Interviewer: What is the target, and where does the binder sit?

Designer: It is the RQC P-site tRNA stabilizing factor from the Terrabacteria group, possibly one domain of it. An antibody Fv is modelled against a helix, neighbouring strands and their loops.

Interviewer: The target sequence is: MRIDKYLKVSRLVKRRTLAKEVCEHGHVIVNGKVVKPGHEVNVGDELELQLPSGVRRVVIEKIAENVPAKAAAELYREV

The starting Fv is: VH: QVQLVQSGAEVKKPGASVKVSCKASGYTFTRNAIHWVRQAPGQGLEWMGYIQPKKGKTKYNEKFKGKATMTSDTSASTAYMELSSLRSDDTAVYYCARATLDSFALDYWGQGTTVTVSS VL: DIVMTQSPSTLSASVGDRVTITCKASQSVEDLLAWYQQKPGKAPKLLISDADSLESGVPSRFSGSGSGTEFTLTISSLQPDDFATYFCQQSTLLGYTFGQGTKLEIK

Computed backbone of the complex, before any changes:
């Protein structure tokens, strides 16, 4: 799954368009490397998001599509 | 019960500096960025920048680079903004505000700190 | 910098009126737009986030709409408590900017 889609599905970033923008501006780090919106993510990847809202660090626990909002937090573990 | 409580009003002479504090309570301080916003007398709101307390990372509005320095003390749940080389046009109310994690909006605001710069 | 332009700068209205305040962005901000209410001597209060999401505890007579470059705040039936100054604000990664404000006055 592309990182920009994962960020939206997990609700780590509310909109996919915004998720693409955060990647394009270098605000998304996967396993210590700045990534582009098309980067493919895997279970176990470490994400760091450097946002105007704050810094979040998570580990991907699950990759799934069409996840309801109340289950979205199950896709990752906050570190 | 999220609350941001700012330090009291300051009166300064030109050339001095001032450090405004913003003590947070009712949430995990390191989770959210703290933004700083100024309002000159009779004027609108002007964004100054933010600090991310978890890593100490800052972003400044270009207008305030070299004027403002934003820091935080995570053990005290407190954000700070220092203004240097004060001029009379730095006279304003300075607000701290918490950013929401989802929408990036500023959902809780401090009461404001009036800084007056006069000869 | 993304310039946010509000109109009108001052609006006079009566209790019960429907009022609309417009905010225009110099480039697309998607839906990363918030509306704030400020009363004299007080900090701003968040009313609406994400262009149209009403903040908890805000009366339902307030609504927001728009996306991209043009946004509106509407008060469907003006109440005495609503006389204040209103600001729009974009929250993109380029840095935040506020509109110049709209002062809503009693007629």

What kind of evidence is there?

Designer: Structures and binding effects are all computed, and nothing is measured. Numbering is sequential along each chain, with binder residues marked VH or VL.

Interviewer: The first step is VH K54->R. Does it make the association less stable?

Designer: No, predicted stability is about the same. In CDR-H2, lysine hydrogen bonds to the backbone of target V79. Arginine instead lies against target V55 and R57, where like charges may offset the packing. The start remains the running best.

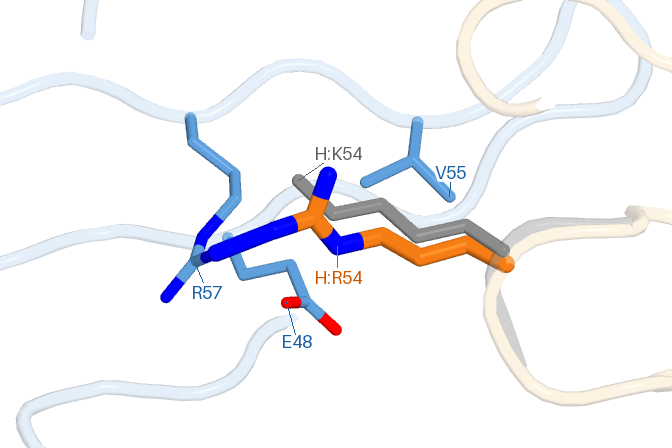
VH K54->R near target E48, V55 and R57, with the old binder laid onto the new pose, the old side chain gray, the new orange and target residues blue. Dashes in these pictures mark polar contacts in a single prediction; only those that persist from model to model count as bonds in the text.

Interviewer: Would you keep VH F104->V or drop it?

Designer: Drop it; predicted binding suffers. This CDR-H3 phenylalanine nestles against target L18, L51, P52 and S53. The variant cannot be placed reliably, but valine is presumably too small to span that patch.

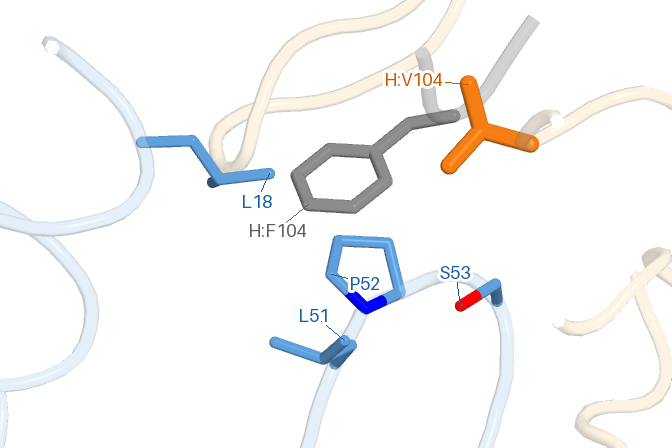
VH F104->V with target L18, L51, P52 and S53.

Interviewer: Would VL D50->E outcompete the running best?

Designer: Plausibly not; they are modelled as evenly matched. Either acid in CDR-L2 forms a salt bridge with target K14, so extra length seems to add nothing.

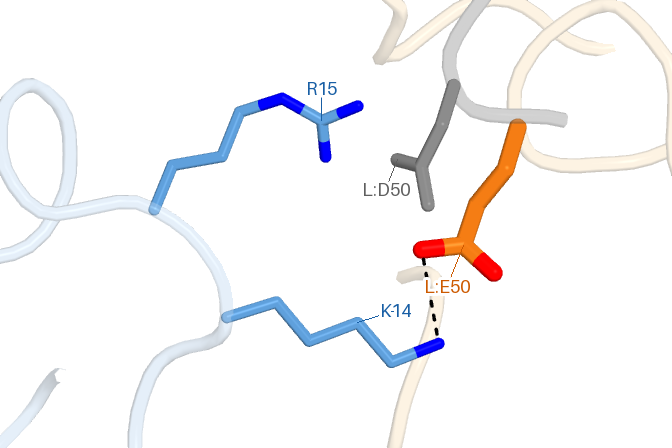
VL D50->E beside target K14 and R15.

Interviewer: Explain what VH L101->P with VL L94->S does to binding.

Designer: The pair leaves predicted binding unchanged. Proline in CDR-H3 retains the backbone hydrogen bond to target S53, though both it and VH A33 lose their packing there. Serine in CDR-L3 gives up only a glancing contact with target H25.

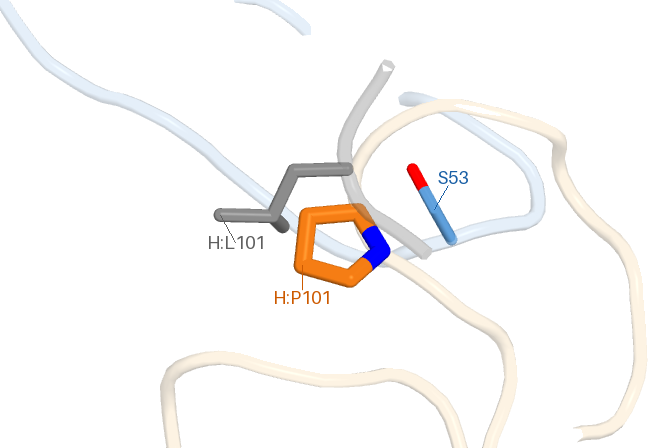
VH L101->P beside target S53.

Interviewer: For VH R31->V, what is the direction of any change in binding?

Designer: No change is predicted. Valine in CDR-H1 removes a positive charge near target R56 and only grazes target S53 and G54, suggesting that the repulsion costs little.

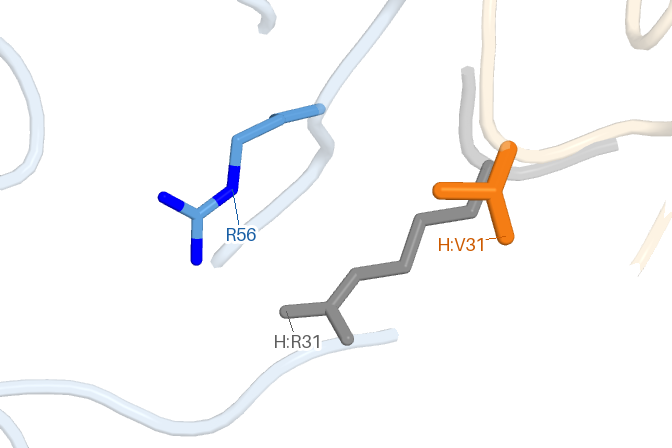
VH R31->V near target R56.

Interviewer: Which way does affinity move with VH N32->F plus VL E30->S?

Designer: Computed affinity stays put. Either residue at VH 32 just brushes target S53 and G54. Serine in CDR-L1 removes a like charge near target E21 but loosens contact with target T17.

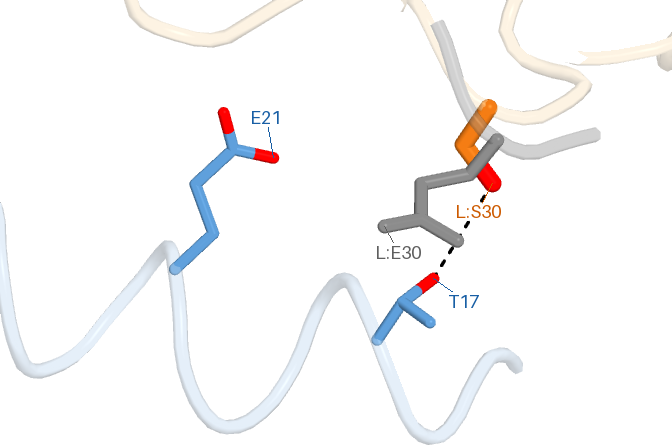
VL E30->S near target T17 and E21.

Interviewer: Does VH F104->N destabilize the association?

Designer: Yes, it is predicted to be less stable. No dependable pose emerges to show new contacts. A small polar amide is probably a poor substitute for a ring against target L18, L51, P52 and S53.

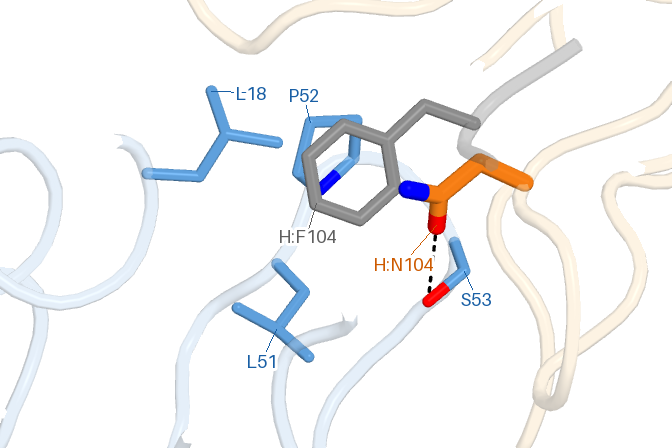
VH F104->N with target L18, L51, P52 and S53.

Interviewer: Keep or drop VL L32->Y?

Designer: Either way; predicted binding doesn't shift. Tyrosine in CDR-L1 preserves leucine's contact with target L18, hydrogen bonds to that residue's backbone and reaches target R15. The contacts don't explain why this brings no gain, and leucine stays.

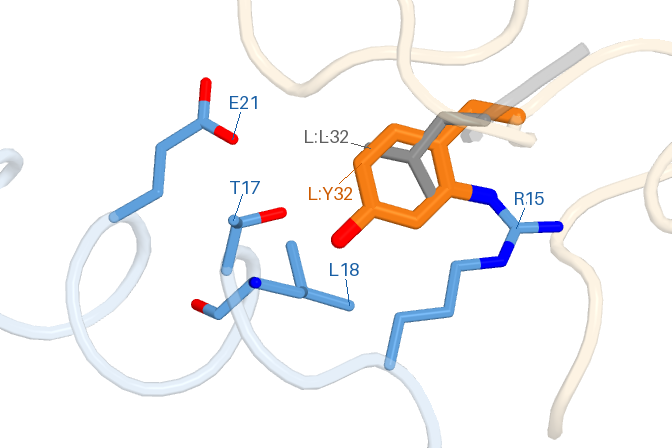
VL L32->Y among target R15, T17, L18 and E21.

Interviewer: Would VH K54->E beat the running best to the target?

Designer: Plausibly not; the prediction is a tie. Glutamate trades the hydrogen bond to target V79's backbone for a salt bridge with target R57. This position appears to tolerate either charge.

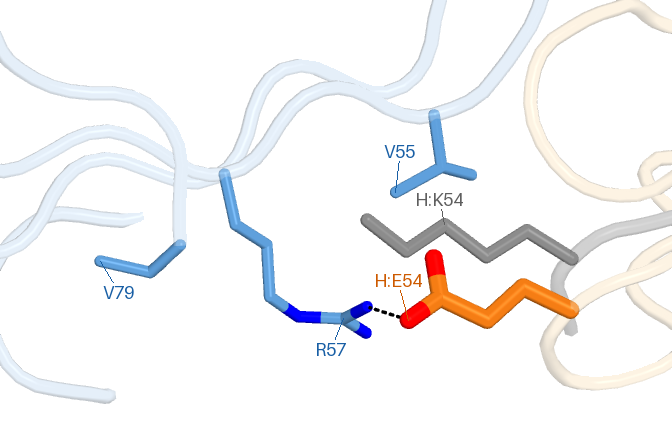
VH K54->E near target V55, R57 and V79.

Interviewer: What does VH F104->W do to binding?

Designer: It enhances predicted binding. Tryptophan meets the same target residues, L18, L51, P52 and S53, and its larger ring system may cover them more fully, which fits the losses with valine and asparagine. This becomes the running best.

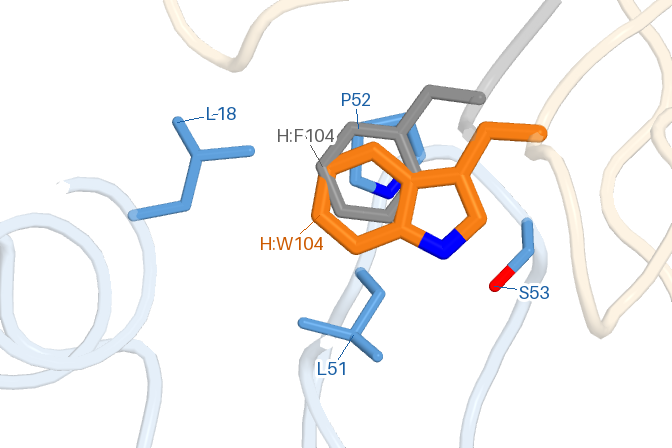
VH F104->W with target L18, L51, P52 and S53.

Interviewer: Does binding go up or down with VH D102->G?

Designer: Neither, as modelled. Aspartate and glycine at this CDR-H3 position both only skim target K14, so the acid seems to contribute little. Added packing of VH K55 against target E48 and VL D50 against target K14 brings no evident benefit.

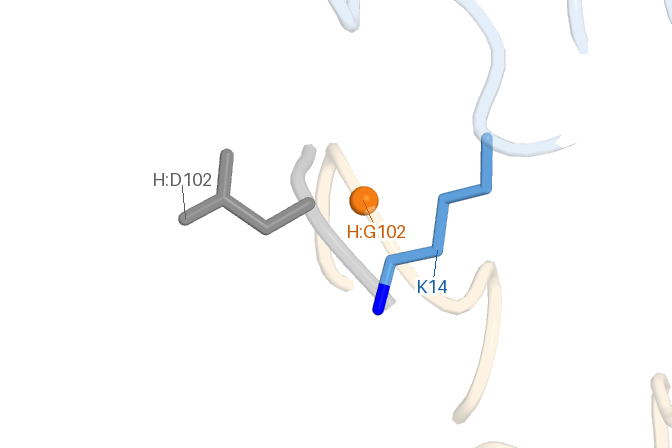
VH D102->G near target K14.

Interviewer: Where does affinity go with VH R31->S?

Designer: Nowhere, by prediction. In the running best, this arginine forms a salt bridge with target E78, whereas serine lightly contacts target S53 and G54. That bridge looks dispensable.

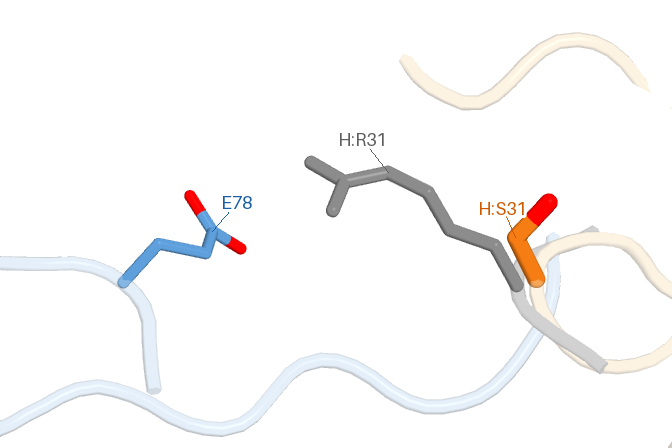
VH R31->S near target E78.

Interviewer: Is the complex less stable with VL D31->I?

Designer: No, computed stability is similar. Isoleucine in CDR-L1 loses the salt bridge to target R15 but still rests against it, and VL D50 gains packing with target K14. The charge seems unnecessary here.

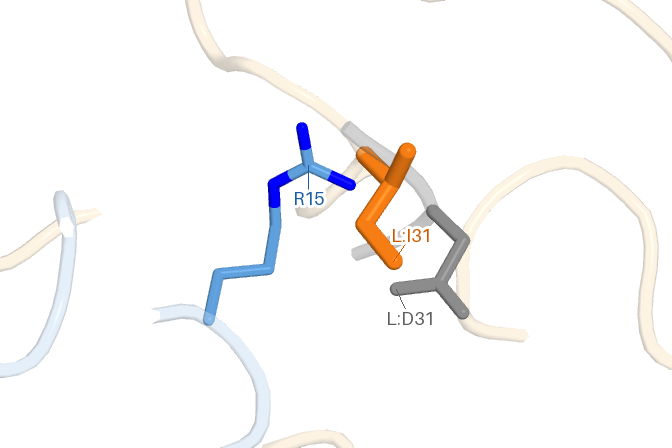
VL D31->I beside target R15.

Interviewer: Would you keep VH K55->I or drop it?

Designer: Keep it; predicted binding improves. Lysine in CDR-H2 pairs with target E48 but sits near the positive target R57. Isoleucine lies against target Q50 and V55, so nonpolar packing may suit this spot better than a charge with mixed neighbours. It joins the running best, although VH Q52 loses packing with target G54, and VH K57 with target Q50.

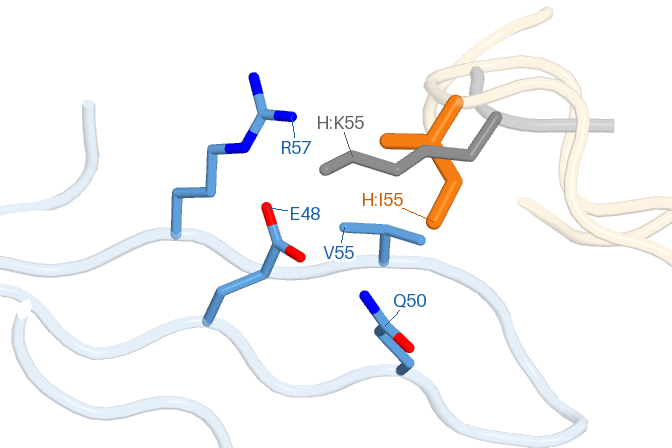
VH K55->I among target E48, Q50, V55 and R57.

Interviewer: Would VL Y96->L outcompete the running best?

Designer: No, it is expected to lose. The CDR-L3 tyrosine sits against target P52, while leucine makes no lasting contact. Aromatic rings pack well on proline, and that loss probably outweighs the contact VL E30 gains with target T17.

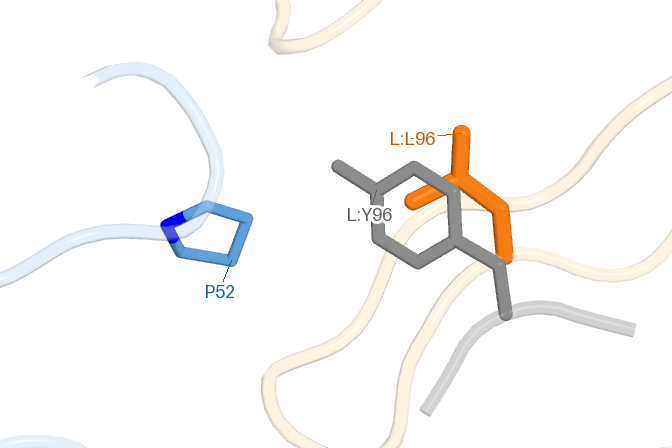
VL Y96->L near target P52.

Interviewer: Explain the effect of VH A99->M together with VL L93->Y.

Designer: They impair predicted binding. Methionine in CDR-H3 adds target P52 to alanine's contact with target S53. Tyrosine in CDR-L3 retains target V22, H27 and P52, exchanges target E21 for H25, and hydrogen bonds to target H27. Crowding is possible, but the contacts don't explain the loss, and neither edit can be blamed alone.

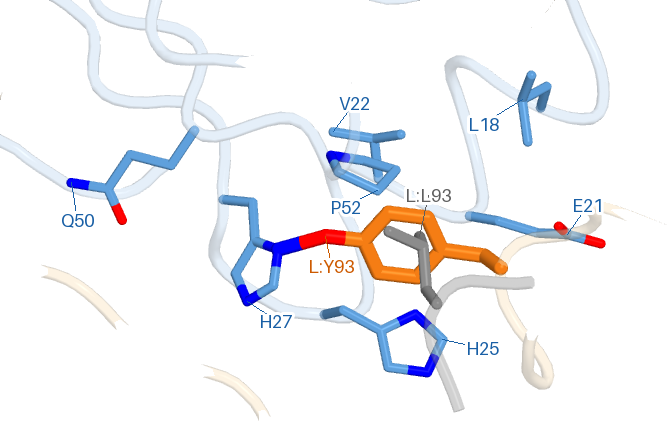
VL L93->Y among target residues including E21, V22, H25, H27 and P52.

Interviewer: For VH K54->R with VL L32->M, which way does binding change, if at all?

Designer: Upward: modelled binding improves, and both edits carry forward. Lysine by now lies against target V55 and R57; arginine does too, and adds a hydrogen bond to target V79's backbone. Methionine, like leucine, contacts target L18. Arginine alone is neutral in the first step, but the background differs, so the credit cannot be divided.

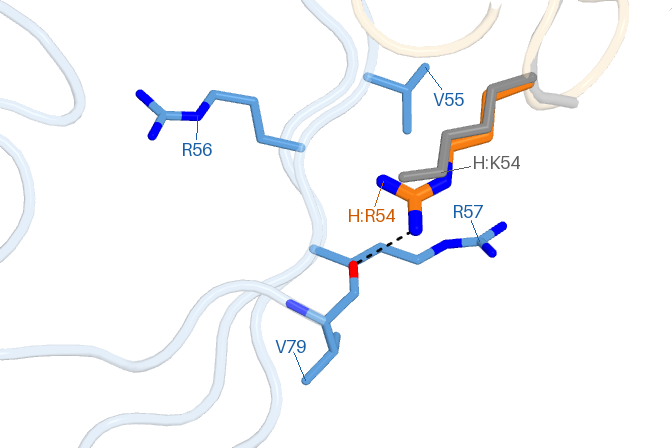
VH K54->R near target V55, R56, R57 and V79.

Interviewer: Which direction does affinity move with VL D31->Q?

Designer: Upward, in the prediction, making this the running best. Glutamine gives up the salt bridge with target R15 and finds no stable partner, while VH R31 comes near the like-charged target R56. These contacts don't account for the gain.

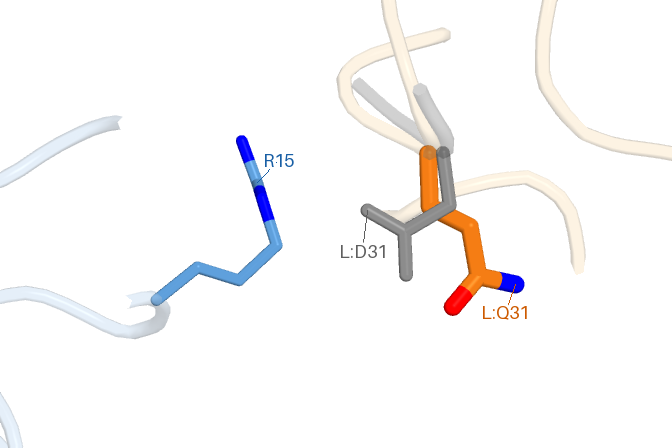
VL D31->Q near target R15.

Interviewer: Which design ranks best overall?

Designer: The one carrying VH K54->R, K55->I and F104->W with VL D31->Q and L32->M. It is predicted to bind far better than the start, with a confidently modelled interface.

Its sequence is: VH: QVQLVQSGAEVKKPGASVKVSCKASGYTFTRNAIHWVRQAPGQGLEWMGYIQPRIGKTKYNEKFKGKATMTSDTSASTAYMELSSLRSDDTAVYYCARATLDSWALDYWGQGTTVTVSS VL: DIVMTQSPSTLSASVGDRVTITCKASQSVEQMLAWYQQKPGKAPKLLISDADSLESGVPSRFSGSGSGTEFTLTISSLQPDDFATYFCQQSTLLGYTFGQGTKLEIK

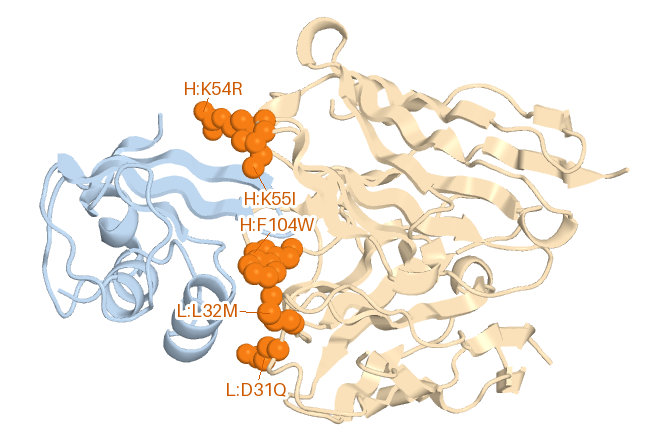
The whole final complex, with the target pale blue, the binder pale orange and side chains that differ from the start as orange spheres.

Interviewer: What does this target want from a binder?

Designer: The predictions favor enclosing the target's P52 and S53 loop and nearby L18 and L51. That calls for a large aromatic at VH 104, preferably tryptophan, and tyrosine at VL 96. VH H35 and VH Y50 also contact target P52, and VH A33 and VH Q52 hydrogen bond to the target backbone, though no step varies them.

Beside that core, they favor isoleucine at VH 55 against target Q50 and V55, arginine at VH 54 together with methionine at VL 32, and glutamine at VL 31 for reasons that remain unclear. Salt bridges from VH 31, VH 55 and VL 31 appear expendable. They disfavor small side chains at VH 104, leucine in place of the ring at VL 96, and enlarging VH A99 and VL L93 together.